The target, novel plant SNARE 13 isoform X4, presents a helical surface that sets two chemical demands at once. A greasy seam must be covered by nonpolar side chains, while the acidic and basic residues along its edges need partners of opposite charge or must be left in water. The binder was an 80-residue minibinder.

Target sequence: MATSLQMSPQVEQILGEIRDNFRFLANGFQRLDKIKDSNRQSKQLEELKDKMVECKRLIKEFDREIKDEEGKNPPEVNKQLNDEKQSMIECAGSKARQGAAR
Starting design: FNGLNSPYLREIFPGVSEEDARAIREAEQNPTPETFKKAAEVFRRAEARGEAEKYDLAVGFALGKVGSEEALRLFIELFM

On the target, F22, L25, F29, M52, C55 and I59 formed much of the seam, with D33, K49, K56 and E90 among the charged residues near it. The starting design laid two helices across this surface. Its F61, L72, F75, I76 and F79 covered nonpolar ground, D56 paired with the target's K56, and K65 paired with the target's D33.

Structures and binding effects alike came from a structure prediction model's assessment of the interface, not from experiment; whether any design truly binds is unknown. Each design altered the working design, which was replaced only when a change was predicted to improve binding.

**Design 1: E70->L**

E70, on the binder's last helix, had no lasting contact with the target. The substitution exchanged its charge for a nonpolar side chain.

The design was much less likely to bind, by the model, and the working design stood. L70 reached the target's A96, but the whole binder shifted: L57 lost M52, F61 lost L48 and K65 lost F29. A new greasy side chain at the rim may have favored a different placement, at the expense of the original contacts.

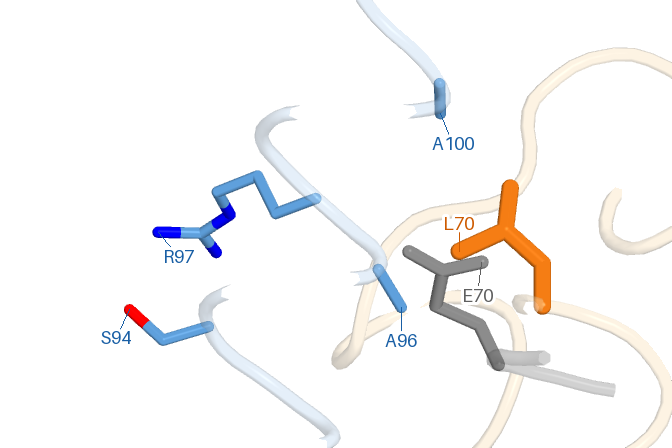
Close-up of E70->L near the target's S94, A96, R97 and A100, with the old side chain in gray, the new one in orange and the target's residues in blue. The close-ups each come from a single predicted structure, whose polar contacts are dashed; the text goes by what most predictions agree on, which may be fewer bonds.

**Design 2: K65->Q/R73->G/F75->W**

Three contact residues changed together. K65 lay against the target's F29 and formed a salt bridge with D33. R73 lay along I89 and E90 and hydrogen-bonded to the backbone of E90. F75 sat among F22, M52, C55 and I59.

Predicted affinity fell, so none of the three was kept. Q65 still touched F29 but, being uncharged, had no salt bridge with D33. G73 was left with only a marginal approach to I89. W75 met F22, L25 and C55 but no longer M52 or I59. The lost charge and side-chain contacts plausibly contributed, though their shares cannot be separated.

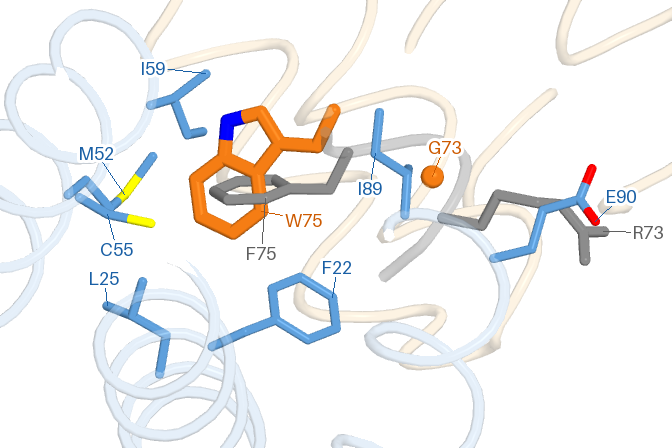
Close-up of F75->W and R73->G, with the target's F22, L25, M52, C55, I59, I89 and E90.

**Design 3: G64->A**

G64, on the binder's fourth helix, came near the target's F22, L25 and A26 without making firm contact. The substitution added a single methyl group.

The model predicted better binding, and A64 was carried forward. The new side chain rested against F22 and L25. A small nonpolar group probably suited this greasy spot, giving contact that glycine could not.

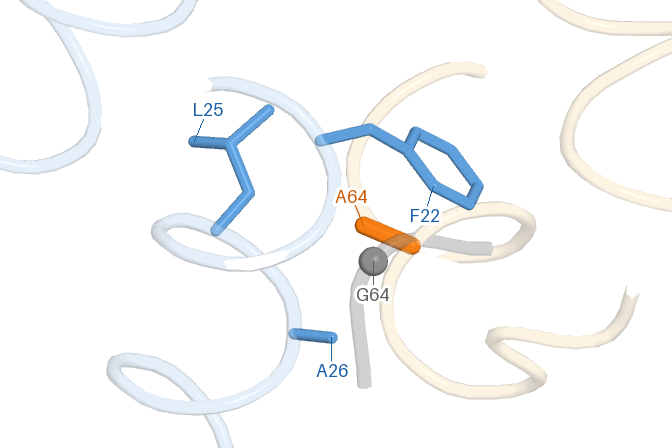
Close-up of G64->A beside the target's F22, L25 and A26.

**Design 4: M80->A**

M80, the binder's last residue, lay against the target's F62, D63 and K85. Alanine shortened this long, flexible side chain.

Predicted binding was essentially unchanged, and M80 stayed. A80 kept only D63. Elsewhere, F61 gained L25 but lost K49, L63 gained F22, A64 gained A26, and L9 lost F29. These small gains and losses may have offset one another.

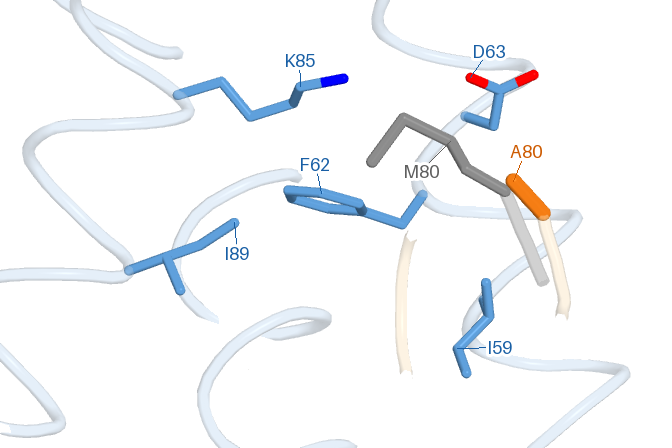
Close-up of M80->A, with the target's I59, F62, D63, K85 and I89.

**Design 5: L9->K/S68->A/E69->R**

L9, on the binder's first helix, touched the target's F29. S68, in a loop, only came close to F22, and E69, at the start of the last helix, touched G93 and S94. Together the substitutions added two positive charges and removed one negative charge.

The design was predicted to bind far worse and was set aside. The model did not settle on a reliable placement, so no new contacts can be read. The old contacts do not show which change did the harm.

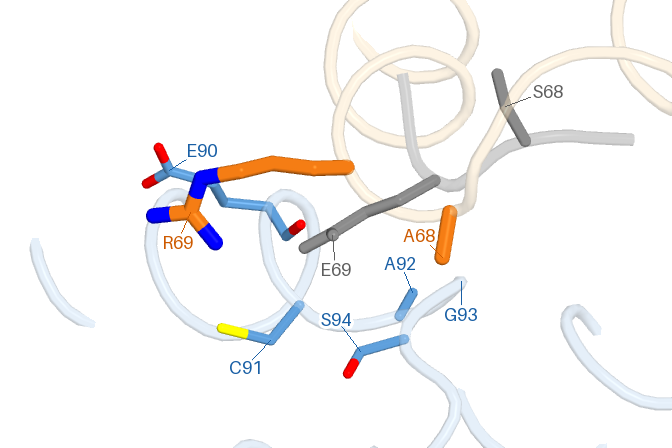
Close-up of E69->R and S68->A laid onto the earlier design's pose, with the target's E90, C91, A92, G93 and S94.

**Design 6: K65->A**

In the working design, the binder's K65 formed a salt bridge with the target's D33. Here it alone was replaced, by a short, uncharged side chain.

By the model, binding became far less likely, and K65 was retained. The binder's placement was no longer predicted with confidence. Alanine cannot supply the positive charge that faced D33, and this loss is the likeliest reason for the fall.

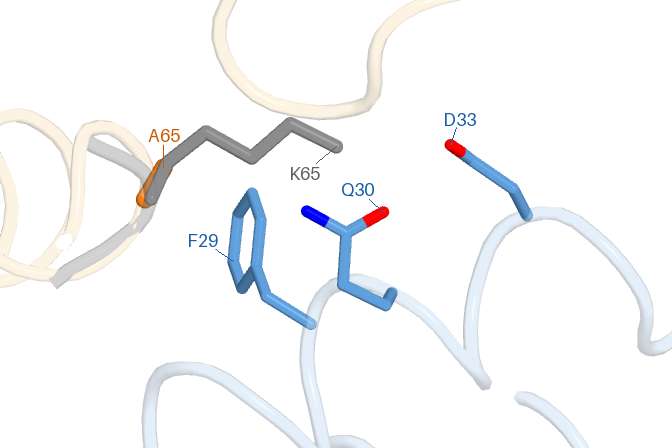
Close-up of K65->A laid onto the earlier design's pose, with the target's F29, Q30 and D33.

**Design 7: A64->K**

The binder's A64, gained earlier, touched the target's F22 and L25. The substitution put a long, positively charged side chain in its place.

Predicted affinity dropped sharply, and A64 remained. No dependable pose emerged from which to read contacts for K64. A charge placed against nonpolar F22 and L25 was probably poorly accommodated.

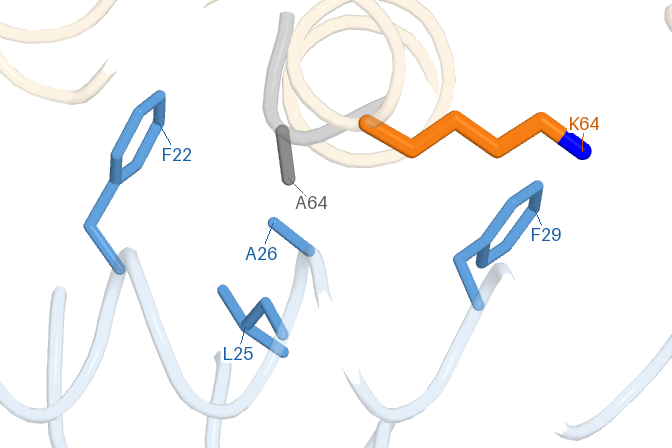
Close-up of A64->K laid onto the earlier design's pose, with the target's F22, L25, A26 and F29.

**Design 8: F61->Y**

F61, on the binder's fourth helix, lay against the target's F29, L48, K49 and M52. Tyrosine kept the aromatic ring and added a hydroxyl group.

This design was predicted to bind better than the working design and replaced it. Y61 kept F29 and gained a hydrogen bond to D33, while giving up L48, K49 and M52. The binder's Y8 also gained a hydrogen bond to D33, and L63 gained F22, although L9 lost F29. The hydroxyl probably helped by offering acidic D33 a polar partner.

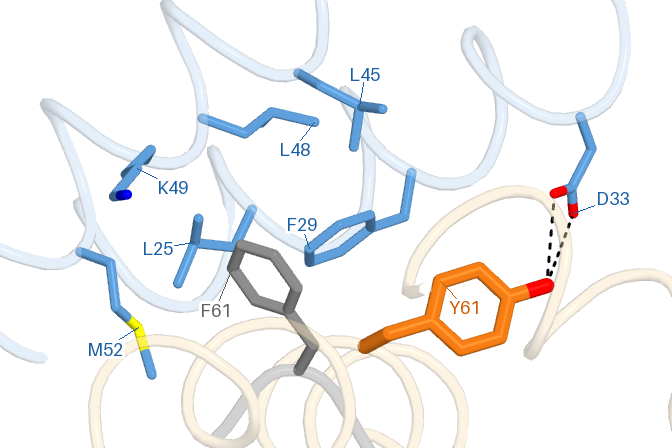
Close-up of F61->Y, with the target's L25, F29, D33, L45, L48, K49 and M52.

**Design 9: P14->A/V42->A/M80->A**

P14, in a loop, and V42, on the third helix, had no lasting contact with the target. M80 touched the target's F62 and D63. All three became alanine.

The model rated binding as more likely, and all three substitutions were carried forward. A80 kept D63, and its backbone formed a hydrogen bond to K60. Y8 added L32 and Q41, and E11 added L45; in exchange, L57 lost M52, A64 lost F22 and Y61 lost its hydrogen bond to D33. M80->A alone had made no clear difference earlier, in a binder that still had F61, so the gain cannot be assigned to any one substitution.

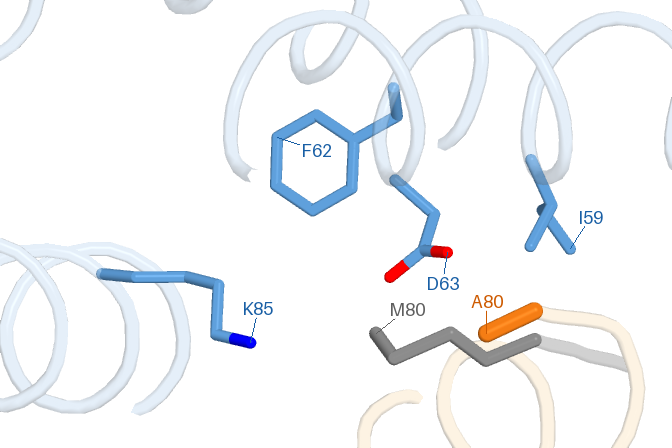
Close-up of M80->A, with the target's I59, F62, D63 and K85.

**Design 10: A64->Y**

A64 now touched the target's L25, A26 and F29. Tyrosine placed a large aromatic ring at this position.

Binding was predicted to be greatly impaired, and A64 stayed. Y64 met A26, F29 and Q30 but lost L25. L57 gained F29 and L48, and D56 gained M52, yet E11 lost its salt bridge with K49. The ring was probably too bulky for a spot where alanine fitted, disturbing contacts elsewhere.

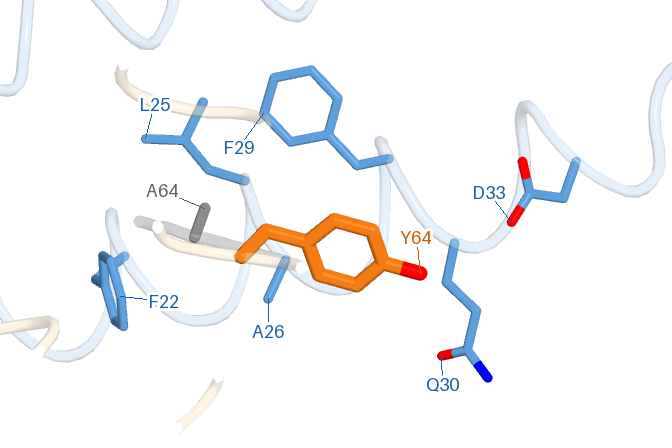
Close-up of A64->Y, with the target's F22, L25, A26, F29, Q30 and D33.

**Design 11: N5->P**

N5, in a loop near the start of the binder, had no steady contact with the target. Proline replaced its polar side chain.

No meaningful change in binding was predicted, and N5 was kept. P5 also stayed clear of the target. The backbone of F79 gained a hydrogen bond to K60, without a clear benefit.

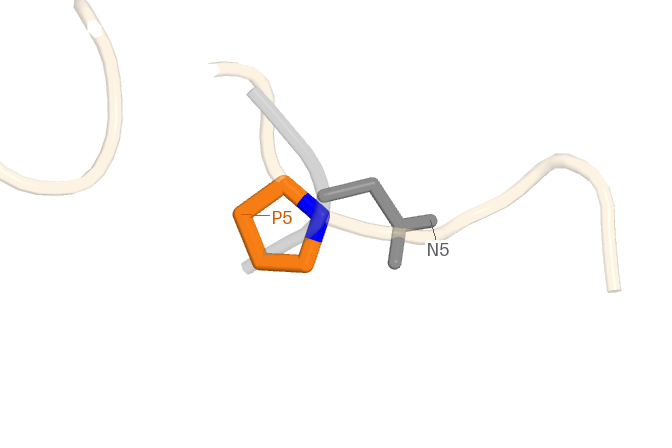
Close-up of N5->P, where no target residue is near enough to be drawn.

**Design 12: E41->Q**

E41 sat on the binder's third helix, away from the target. Glutamine kept a similar size but removed the negative charge.

By the model, the design was about as likely to bind as before, so E41 remained. Q41 made no steady contact either, in keeping with a position outside the interface.

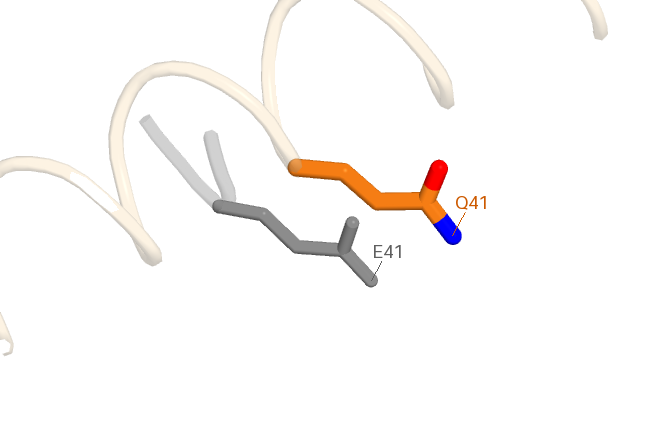
Close-up of E41->Q, with no target residue near enough to be drawn.

**Design 13: G3->L/E47->Q/F75->L**

G3 and E47 made no steady contact with the target. F75 was central, touching F22, L25, M52, C55 and I59; leucine kept it nonpolar but removed the ring.

Predicted affinity held roughly level, and none of the substitutions was adopted. L75 kept F22 and I59 but lost the other three, while L3 and Q47 stayed clear of the target. A nonpolar side chain at 75 may have been enough to preserve much of the binding, though the grouped changes could mask a small effect.

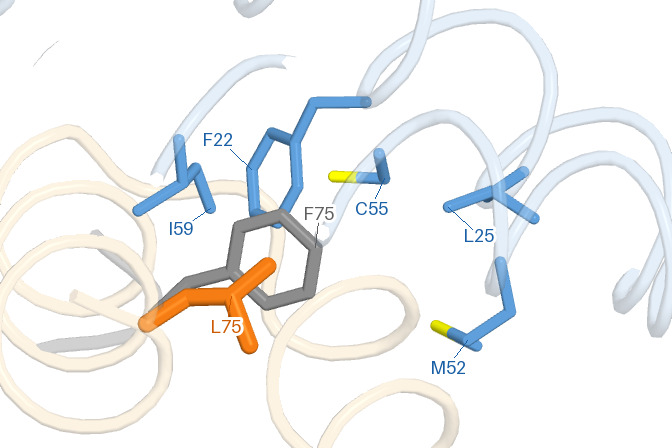
Close-up of F75->L, with the target's F22, L25, M52, C55 and I59.

**Design 14: K37->R**

K37, on the binder's third helix, had no steady contact with the target. Arginine preserved its positive charge.

The prediction was again level with the working design, which kept K37. R37 found no target partner, so little effect would be expected from this exchange.

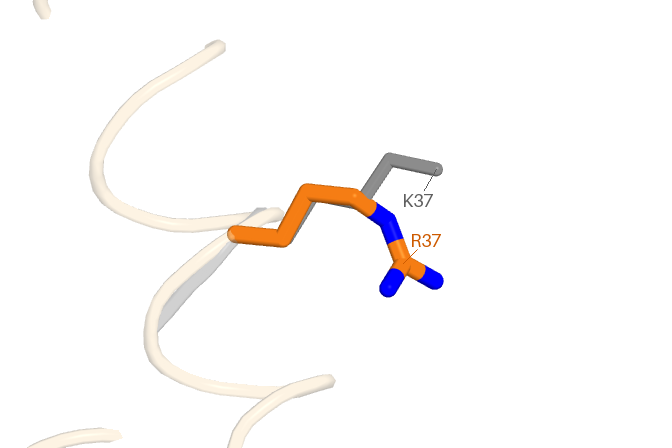
Close-up of K37->R, with no target residue near enough to be drawn.

**Design 15: D56->K/L63->Y/K65->W**

D56 formed a salt bridge with the target's K56, and K65 formed one with D33 while touching F29. L63 only skirted F22. The substitutions reversed one charge, removed another and added two aromatic rings.

The design was predicted to bind much worse, and the working design was left intact. No trustworthy pose was available for the new side chains. Losing both charge pairings, with lysine now facing lysine at K56, could account for the drop, but the three effects were not separated.

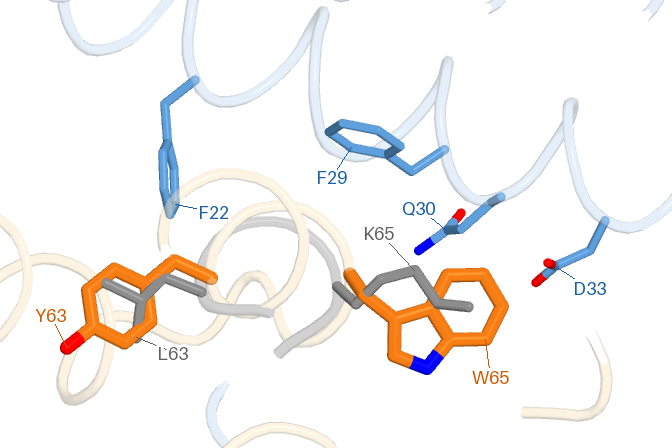
Close-up of K65->W and L63->Y laid onto the earlier design's pose, with the target's F22, F29, Q30 and D33.

**Design 16: A23->L/D56->E/F75->L**

A23, on the binder's second helix, made no steady contact. D56 again paired with the target's K56, and F75 touched F22, L25, M52, C55 and I59. Glutamate kept the negative charge at 56, and leucine again replaced the ring at 75.

Predicted binding showed no clear shift, and no substitution was carried forward. E56 preserved the salt bridge with K56, and L75 held F22 and I59. L57 gained M52 while A64 lost A26. Retained charge and nonpolar character may explain the level result.

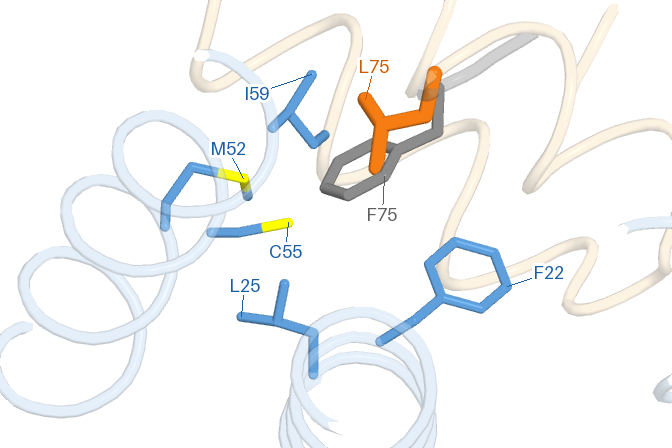
Close-up of F75->L, with the target's F22, L25, M52, C55 and I59.

**Overall result**

The best design was the ninth, which combined P14->A, V42->A, F61->Y, G64->A and M80->A. It was predicted to bind far better than the starting design.

Final design: FNGLNSPYLREIFAGVSEEDARAIREAEQNPTPETFKKAAEAFRRAEARGEAEKYDLAVGYALAKVGSEEALRLFIELFA

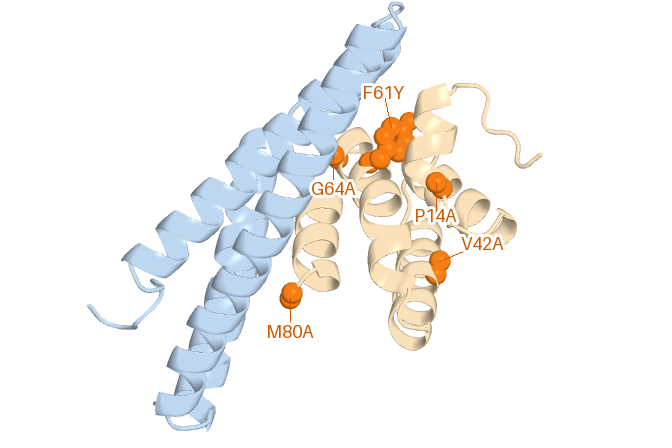
The whole final complex, with the target in pale blue, the binder in pale orange and the side chains that differ from the start shown as orange spheres.

**What this target wants from a binder**

The predictions most clearly favor a lysine at binder position 65, facing the target's D33. Alanine alone was far worse there, and glutamine and tryptophan both appeared in weaker groups. Position 64 favors a small nonpolar side chain: alanine surpassed glycine, while charged lysine and bulky tyrosine were strongly disfavored. At 61, tyrosine was preferred to phenylalanine, consistent with a site that offers both the F29 ring and acidic D33.

Position 56 appears to suit an acid opposite the target's K56. Aspartate and glutamate both kept that pairing, whereas lysine appeared only in a group that fell sharply. Position 75 calls for a nonpolar side chain over the seam; phenylalanine was kept, leucine seemed tolerated within groups, and tryptophan remains uncertain because it was never tested alone. I12, L72, I76 and F79 also cover nonpolar ground, but were not varied.

A leucine at 70 is best avoided, since it came with a shifted pose and much weaker predicted binding. Alanine at 80 looks acceptable, though its benefit was not isolated. Changes at 5, 37 and 41, away from the target, had little predicted effect. The predictions therefore favor preserving the charge pairs and the nonpolar core, and matching side-chain size closely at position 64.